Designing a minibinder against a DUF302 domain-containing protein

The target was a DUF302 domain-containing protein from a Campylobacterota bacterium.

Target sequence: MFKRFMVSILVISGTMLFAGNGIYKVSAKKDFSSALKSLTHTLDKQNLYIISKANISSTLKRMKNKLGADYNKQHFDSVTSIIFCNPFYANEVMNLDPDMMALCPLKIMLMEKNGKTTALFVLPTTHASKSSAKKVLKEIENKVKKALKSAGFK

Starting binder: QASMLERMLFRMAINIMRKAGASPEDLERLERLAEAEDVKGTFDEFLRLASKREPRGLDRNQRKSLPLIERYIAQ

Backbone model:
């Protein structure tokens, strides 16, 4: 009797921990340039503004000869992180919980392969369960998801 | 030339006016000023449009941002 009750409690707790990996993954049938253009527009409509891009695939391409057979084994055509923010959201998060600034600025990783672009977004609320900034971070997270869906990511 | 902050404020201003129901013609004019990086022209046009409208339809971020943007422009 005791073991079955304790196992049920532990399973519930363990399930919650595993379900919290926090990576939102969606794709669109668009090449990188079209996906970036659409997403830039839909992020803008959500008051989220791209401030920087980190082009990982171009960096790795310069290393192609050194990497040899290990170069880009999955054959991605483009791998670029886009960094975006809203200064009023950033100020709100910082005022509510400065430790949550570790999540800022937010980014989306865009990875294109064979005319299909995949977006990867680490959900900020995964790290904010006990934070006073949780509600603001959820609002931002919902806007990012809306922007991705509006840009044709599913 | 516009700073990064000014360029973000241009986008915020345009989005506020779109939500507040500005005409396509007014939005296009505001976008042209912003694209030209005409800081004074963009902010003057934004204030003109904002003075003729109630800030309805704005989300929470836009409602909080609007008075701060107006105060920033006035200085």
């Amino acid at each position: 009797m005791f073991k079955r009750f304790m196992v049920s409690i532990l399973v519930i707790s363990g399930t919650m921990l595993f379900a919290g990996n926090g990576i939102y993954k969606v794709s669109a049938k668009k090449d990188f340039s079209s996906a970036l253009k659409s997403l830039t527009h839909t992020l803008d409509k959500q008051n989220l503004y791209i401030i920087s891009k980190a082009n990982i695939s171009s960096t790795l391409k310069r290393m192609k000869n050194k990497l040899g057979a290990d170069y880009n084994k999955q054959h991605f055509d483009s791998v670029t992180s886009i960094i975006f923010c809203n200064p009023f959201y950033a100020n709100e998060v910082m005022n509510l919980d400065p430790d949550m600034m570790a999540l800022c600025p937010l980014k989306i990783m865009l990875m294109e392969k064979n005319g299909k672009t995949t977006a990867l977004f680490v959900l900020p609320t995964t790290h904010a369960s006990k934070s006073s900034a949780k509600k603001v971070l959820k609002e931002i997270e919902n806007k990012v998801k809306k922007a991705l869906k509006s840009a044709g990511f599913k | 030339q516009a700073s990064m902050l000014e360029r973000m404020l241009f986008r915020m201003a345009i989005n506020i006016m779109r939500k507040a129901g500005a005409s396509p013609e007014d939005l296009e004019r505001l976008e042209r000023l912003a694209e030209a990086e005409d800081v004074k022209g963009t902010f003057d046009e934004f204030l003109r449009l904002a003075s003729k409208r109630e800030p309805r339809g704005l989300d929470r971020n836009q409602r909080k941002s609007l008075p701060l943007i107006e105060r920033y422009i006035a200085q």

Every structure here was predicted, and every statement about binding was inferred from those models, with nothing measured.

1. The first round made R60→P and L68→Y in the binder's fourth helix. R60 had formed salt bridges with target E92 and E139, and L68 had rested against target F88. It would seem that the pair left predicted affinity far lower, so the starting design remained the parent, the one to build on. No reliable complex emerged to explain why, though proline restricts the backbone and tyrosine may have been too bulky beside F88.

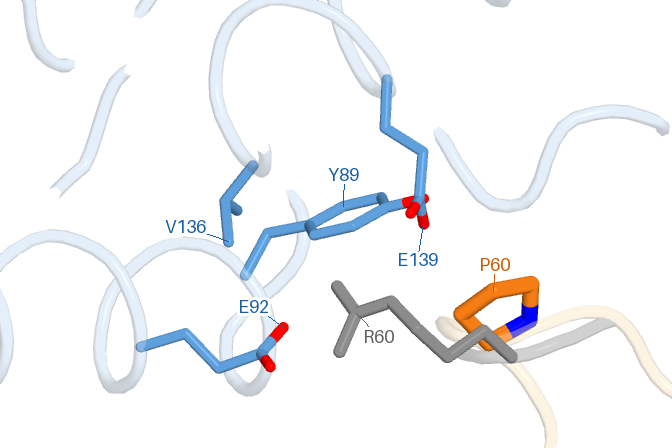
R60→P overlaid on the parent's pose, with the old side chain gray, the new one orange, and target Y89, E92, V136 and E139 blue. Only one of the repeated predictions is pictured each time, with dashes for its possible hydrogen bonds; a bond that most other predictions lack is treated as absent in the text.

2. Next came M8→A, L9→K and R11→K in the first helix, with Q62→H in the fourth. M8 had touched target Y49, C85 and P87, L9 had met F88, R11 had paired with D44 and leaned on Y49, and Q62 had grazed N47. The predicted effect on binding was strongly unfavorable. The binder had no dependable placement, perhaps because shrinking M8 and charging L9 spoiled a hydrophobic patch.

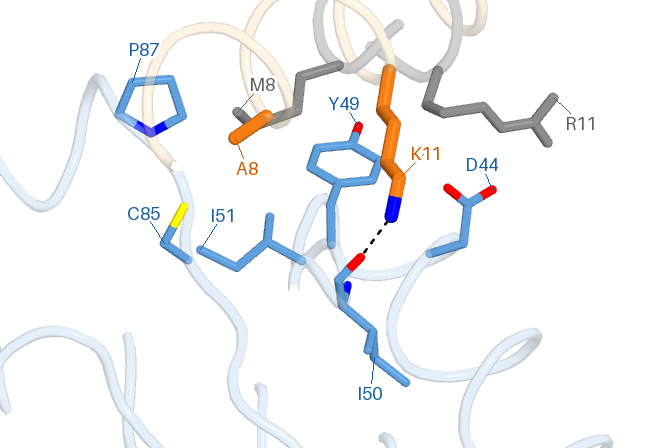
M8→A and R11→K with target D44, Y49, I51, C85 and P87.

3. D59→I replaced a loop residue that had formed a salt bridge with target K143, while L68→V shortened a side chain lying against target F88. With these in place, the target was predicted to be engaged far worse than by the parent. The model was too uncertain to show contacts. Valine has less reach than leucine and suits helices less well, but the loop change could equally have been responsible.

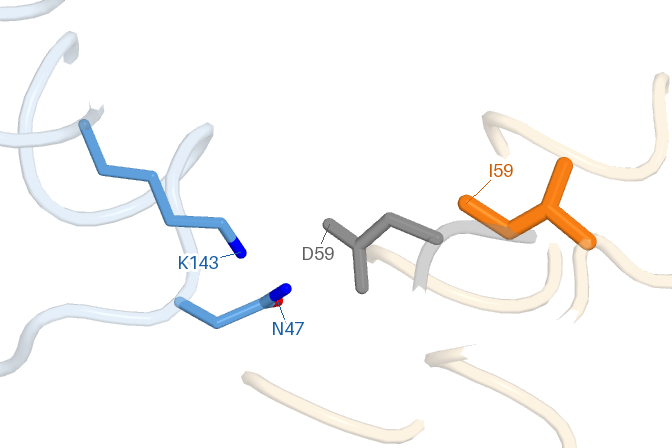
D59→I overlaid on the parent's pose, with target N47 and K143.

4. This round combined R11→T, N15→K, L68→Y and I69→M. R11 had contacted target D44 and Y49, N15 had hydrogen-bonded to target N47 and the D44 backbone, and L68 and I69 had both met target F88. Owing to these changes, the modelled complex weakened greatly, leaving no trustworthy arrangement. Disturbing polar and hydrophobic contacts together may have been too much.

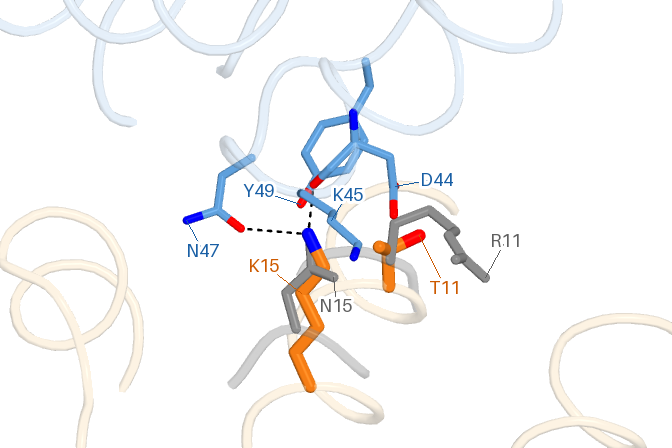
N15→K and R11→T with target D44, K45, N47 and Y49.

5. R11→S and M12→F altered neighbors in the first helix. Both had touched target Y49, with R11 also bridging to D44 and M12 reaching F88. It would seem that predicted affinity stayed about where it was, and the parent was kept. S11 hydrogen-bonded to D44 and still met Y49, while F12 spread across target N47, Y49, N86, P87 and F88. Binder Q62 took over from N15 in hydrogen-bonding to N47. The broad ring may have offset the lost salt bridge.

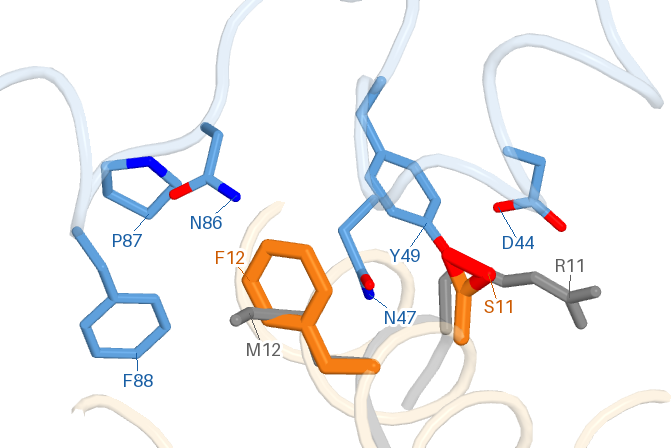
M12→F and R11→S with target D44, N47, Y49, N86, P87 and F88.

6. D59→P and N61→Q changed the approach to the fourth helix. D59 had paired with target K143, and N61 had hydrogen-bonded to target N86 while touching Y89. For binding, the prediction was unfavorable. P59 made no lasting contact, and Q61 kept Y89 but lost N86, although binder M12 picked up target P87. The missing polar contacts probably mattered, with glutamine perhaps too long to place its amide as asparagine had.

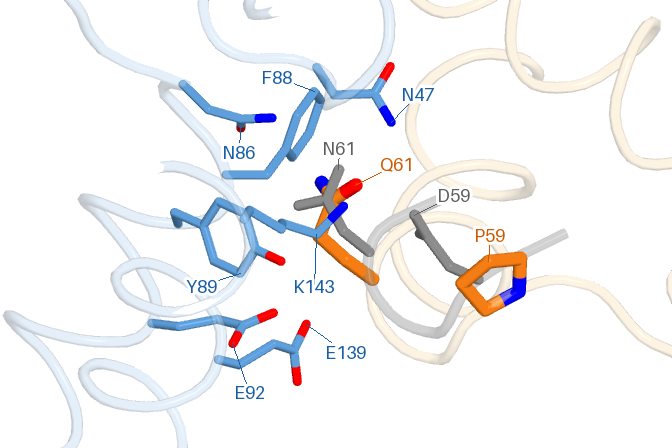
N61→Q and D59→P with target N47, N86, Y89 and K143.

7. The changes here were M8→L, R60→K, R63→Q and I69→V. M8 had sat against target Y49, C85 and P87, R60 had bridged to E92 and E139, and I69 had touched F88, while R63 had no regular partner. With this set in place, modelled engagement was far worse than the parent's. No convincing complex formed. Even conservative swaps alter shape, and branched leucine may not have fitted where flexible methionine did.

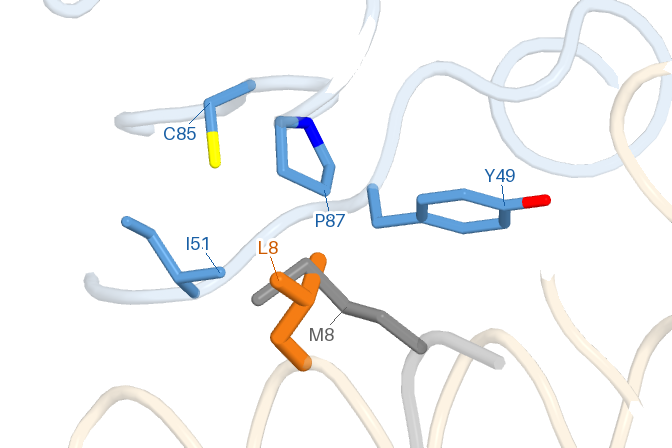
M8→L with target Y49, I51, C85 and P87.

8. L9→F enlarged a first-helix contact with target F88, and R60→P replaced the partner of target E92 and E139. Owing to the pair, the predicted complex weakened sharply, and its geometry was uncertain. Proline at binder position 60 had now appeared in two poor designs, but each also put a larger ring near F88, so crowding was an equally plausible cause.

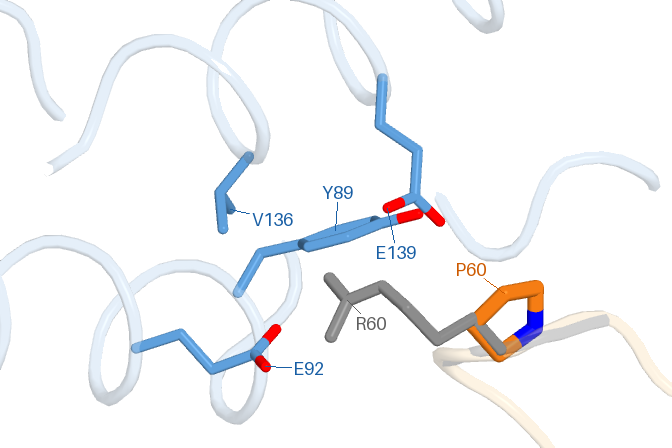
R60→P with target Y89, E92, V136 and E139.

9. N15→R was tried with R60→K. N15 had hydrogen-bonded to target N47 and the D44 backbone, and R60 had paired with target E92 and E139. It would seem that these changes left computed affinity much lower. There were no reliable contacts to inspect, but a long, charged arginine could have been a poor substitute for a small amide so near the target's backbone.

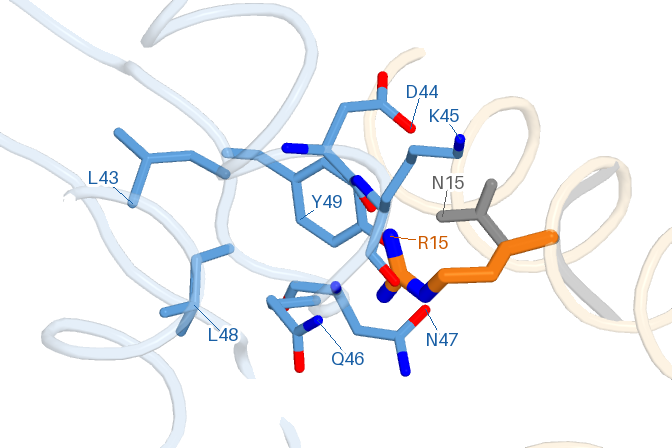
N15→R overlaid on the parent's pose, with target D44, K45, N47 and Y49.

10. A50→K changed a third-helix residue with no steady target contact, and K64→M replaced a fourth-helix lysine salt-bridged to target E92. The predicted effect on binding was favorable, and this design became the parent. K50 stayed off the interface, while M64 lay against E92. That made methionine the likelier contributor, possibly because it is cheaper to bury than a charge, though neither change was tested alone.

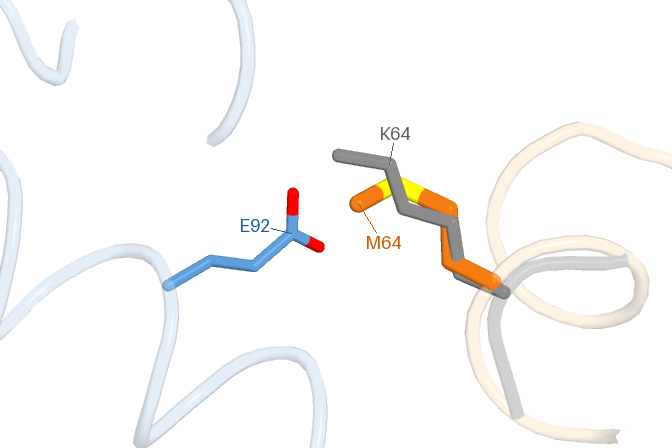
K64→M with target E92.

11. The new parent received M8→A, L9→A, R11→Y and R60→F. M8 and L9 had together covered target Y49, C85, P87 and F88, R11 had met D44 and Y49, and R60 had bridged to E92 and E139. With these in place, the target was predicted to be held far less well, in no clear orientation. As in round 2, stripping hydrophobic bulk from the first helix was a plausible cause.

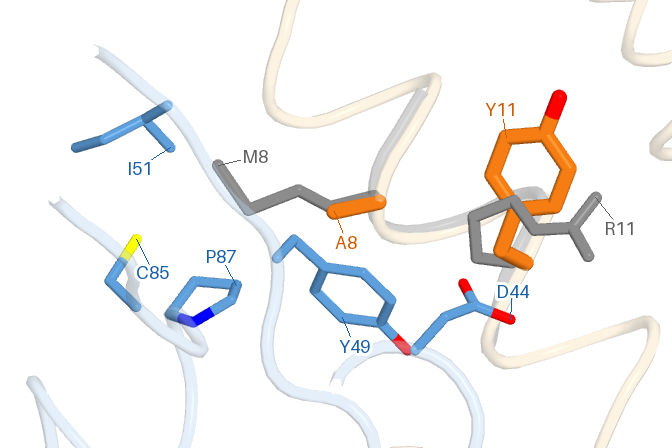
M8→A and R11→Y overlaid on the parent's pose, with target D44, Y49, I51, C85 and P87.

12. T42→V and E45→A altered binder residues in the third helix, neither of which had consistently touched the target. After these changes, the modelled complex held about as well as before, and the parent was retained. The new side chains also stayed clear of the target, which probably explained the lack of effect.

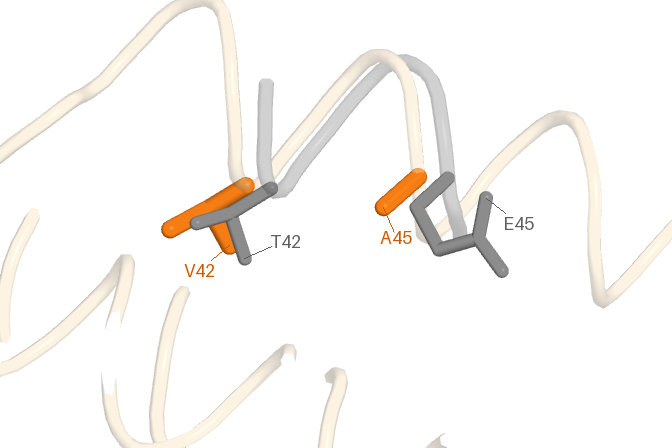
T42→V and E45→A, with no target residue near enough to draw.

13. This round made L9→A, R56→S, R60→K and R63→Q. L9 had touched target F88 and R60 had paired with target E92 and E139, whereas loop residue R56 and helical R63 had no stable partners. It would seem that the set left predicted affinity far lower. No credible placement was found. Alanine may have left a gap in the packing around binder position 9, but the cause could not be isolated.

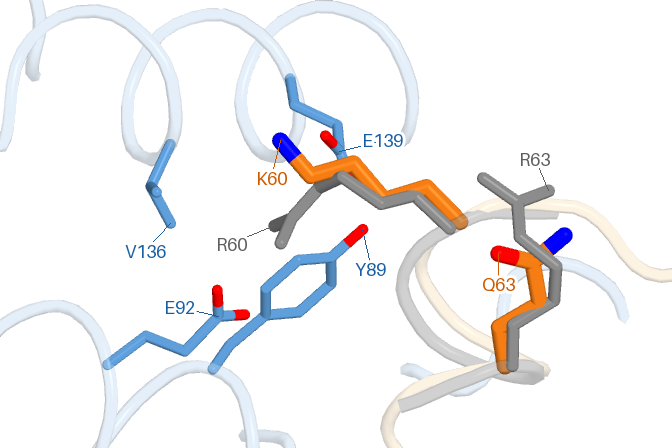
R60→K and R63→Q overlaid on the parent's pose, with target Y89, E92, V136 and E139.

14. R11→Q, N15→G, D59→R and R60→M came together. R11 and N15 had between them engaged target D44, N47 and Y49, while D59 had paired with K143 and R60 with E92 and E139. The computed verdict on binding was strongly unfavorable, with no well-defined complex. Glycine removes the side chain and tends to loosen helices, and arginine in the loop may have repelled target K143.

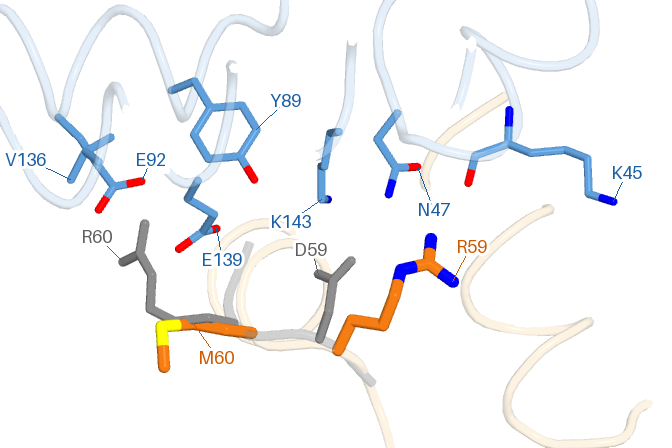
D59→R and R60→M overlaid on the parent's pose, with target N47, E92, E139 and K143.

15. R11→M and N15→K replaced first-helix residues that had shared target D44, with R11 also touching Y49 and N15 bonding to N47. With both in place, predicted engagement fell far below the parent's, and the binder's position was unresolved. Methionine cannot pair with D44, and lysine may have overshot asparagine's partners. Every design that replaced N15 had fared badly, though always alongside other changes.

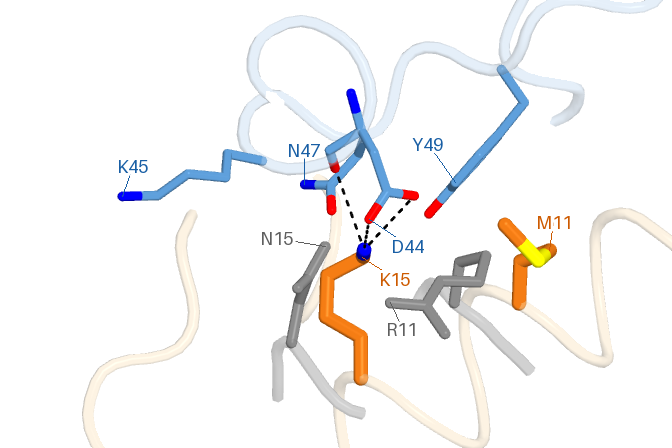
N15→K and R11→M with target D44, K45, N47 and Y49.

16. R60→K was paired with P67→A in the fourth helix. R60 had bridged to target E92 and E139, and P67 had made no steady contact. Owing to these changes, the predicted complex strengthened, and both were carried forward. Neither new residue held on to the target, so the arginine's salt bridges were dispensable here. Binder R7 gained a hydrogen bond to the backbone of target I51, M8 reached I51, and M12 met P87. Meanwhile binder L5, M8 and L9 let go of target P87, C85 and F88, respectively. Removing a mid-helix proline may have steadied the helix and let the binder settle differently.

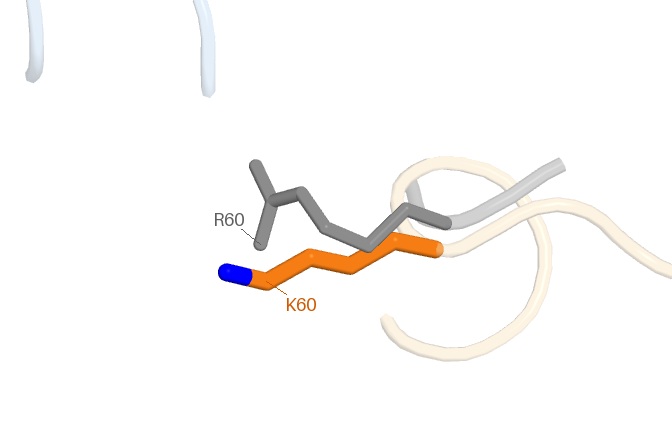
R60→K with the old binder overlaid on the new pose and no target residue near enough to draw.

17. A13→I and A20→S in the first helix joined R63→Q and R71→E in the fourth. None of the old residues had a lasting target contact. It would seem that the group left predicted affinity higher, and it became the parent. The new residues also lay off the interface, although binder L68 regained its contact with target F88. The contacts explained little, and better internal packing or charge balance was only a possibility.

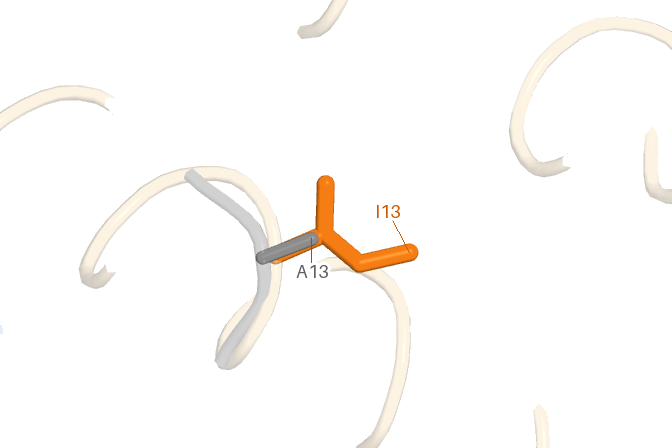
A13→I, with no target residue near enough to draw.

18. M4→T, M8→R, R11→S and L68→K were made together. M4 had touched target I51, M8 had covered Y49, I51 and P87, R11 had engaged D44 and Y49, and L68 had met F88. The predicted effect on binding was heavily unfavorable. No reliable complex remained, probably because charged side chains had been placed against hydrophobic parts of the target.

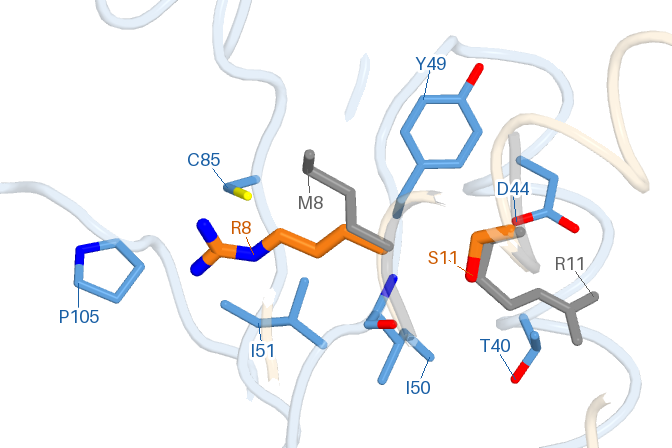
M8→R and R11→S overlaid on the parent's pose, with target D44, Y49, I51 and C85.

The best design came from round 17 and was predicted to bind far better than the start. It carried A13→I, A20→S, A50→K, R60→K, R63→Q, K64→M, P67→A and R71→E.

Final binder: QASMLERMLFRMIINIMRKSGASPEDLERLERLAEAEDVKGTFDEFLRLKSKREPRGLDKNQQMSLALIEEYIAQ

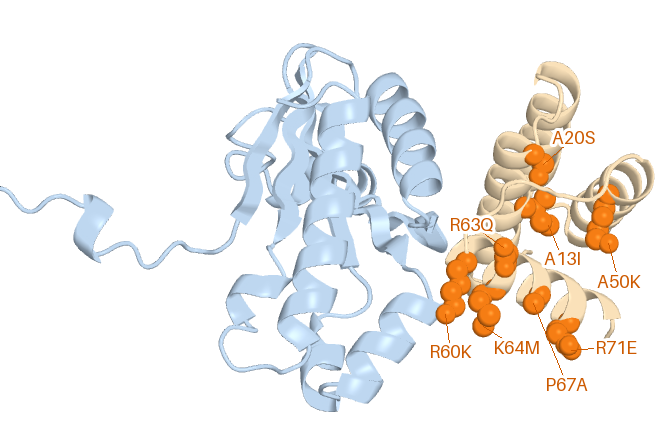
The final complex, with the target pale blue, the binder pale orange, and side chains that differ from the start as orange spheres.

The predictions favored a binder that covered the target's hydrophobic patch with uncharged, nonpolar side chains. In the final model, M4, M8 and M12 on the first helix shared target Y49, I51 and P87, while M64 and L68 on the fourth met target F88. Phenylalanine was tolerated at position 12 alongside serine at 11.

Around that patch, the models favored well-placed polar groups. Binder R7 bonded to the backbone of target I51, R11 paired with D44, and the short amide of N15 reached N47, Y49 and the D44 backbone. Binder D59 and Q62 hydrogen-bonded to target N47, and N61 to N86. Salt bridges to target E92 and E139 were not required, and the predicted gains came in rounds that changed those charged contacts or residues off the interface, including a helical proline.

The predictions argued against shrinking or charging binder position 8, replacing N15 or L68, putting proline at 60, or giving up the polar side chains at 59 and 61 for ones that could not make the same bonds. Because every round combined changes, those cautions applied more firmly to the combinations than to any single residue.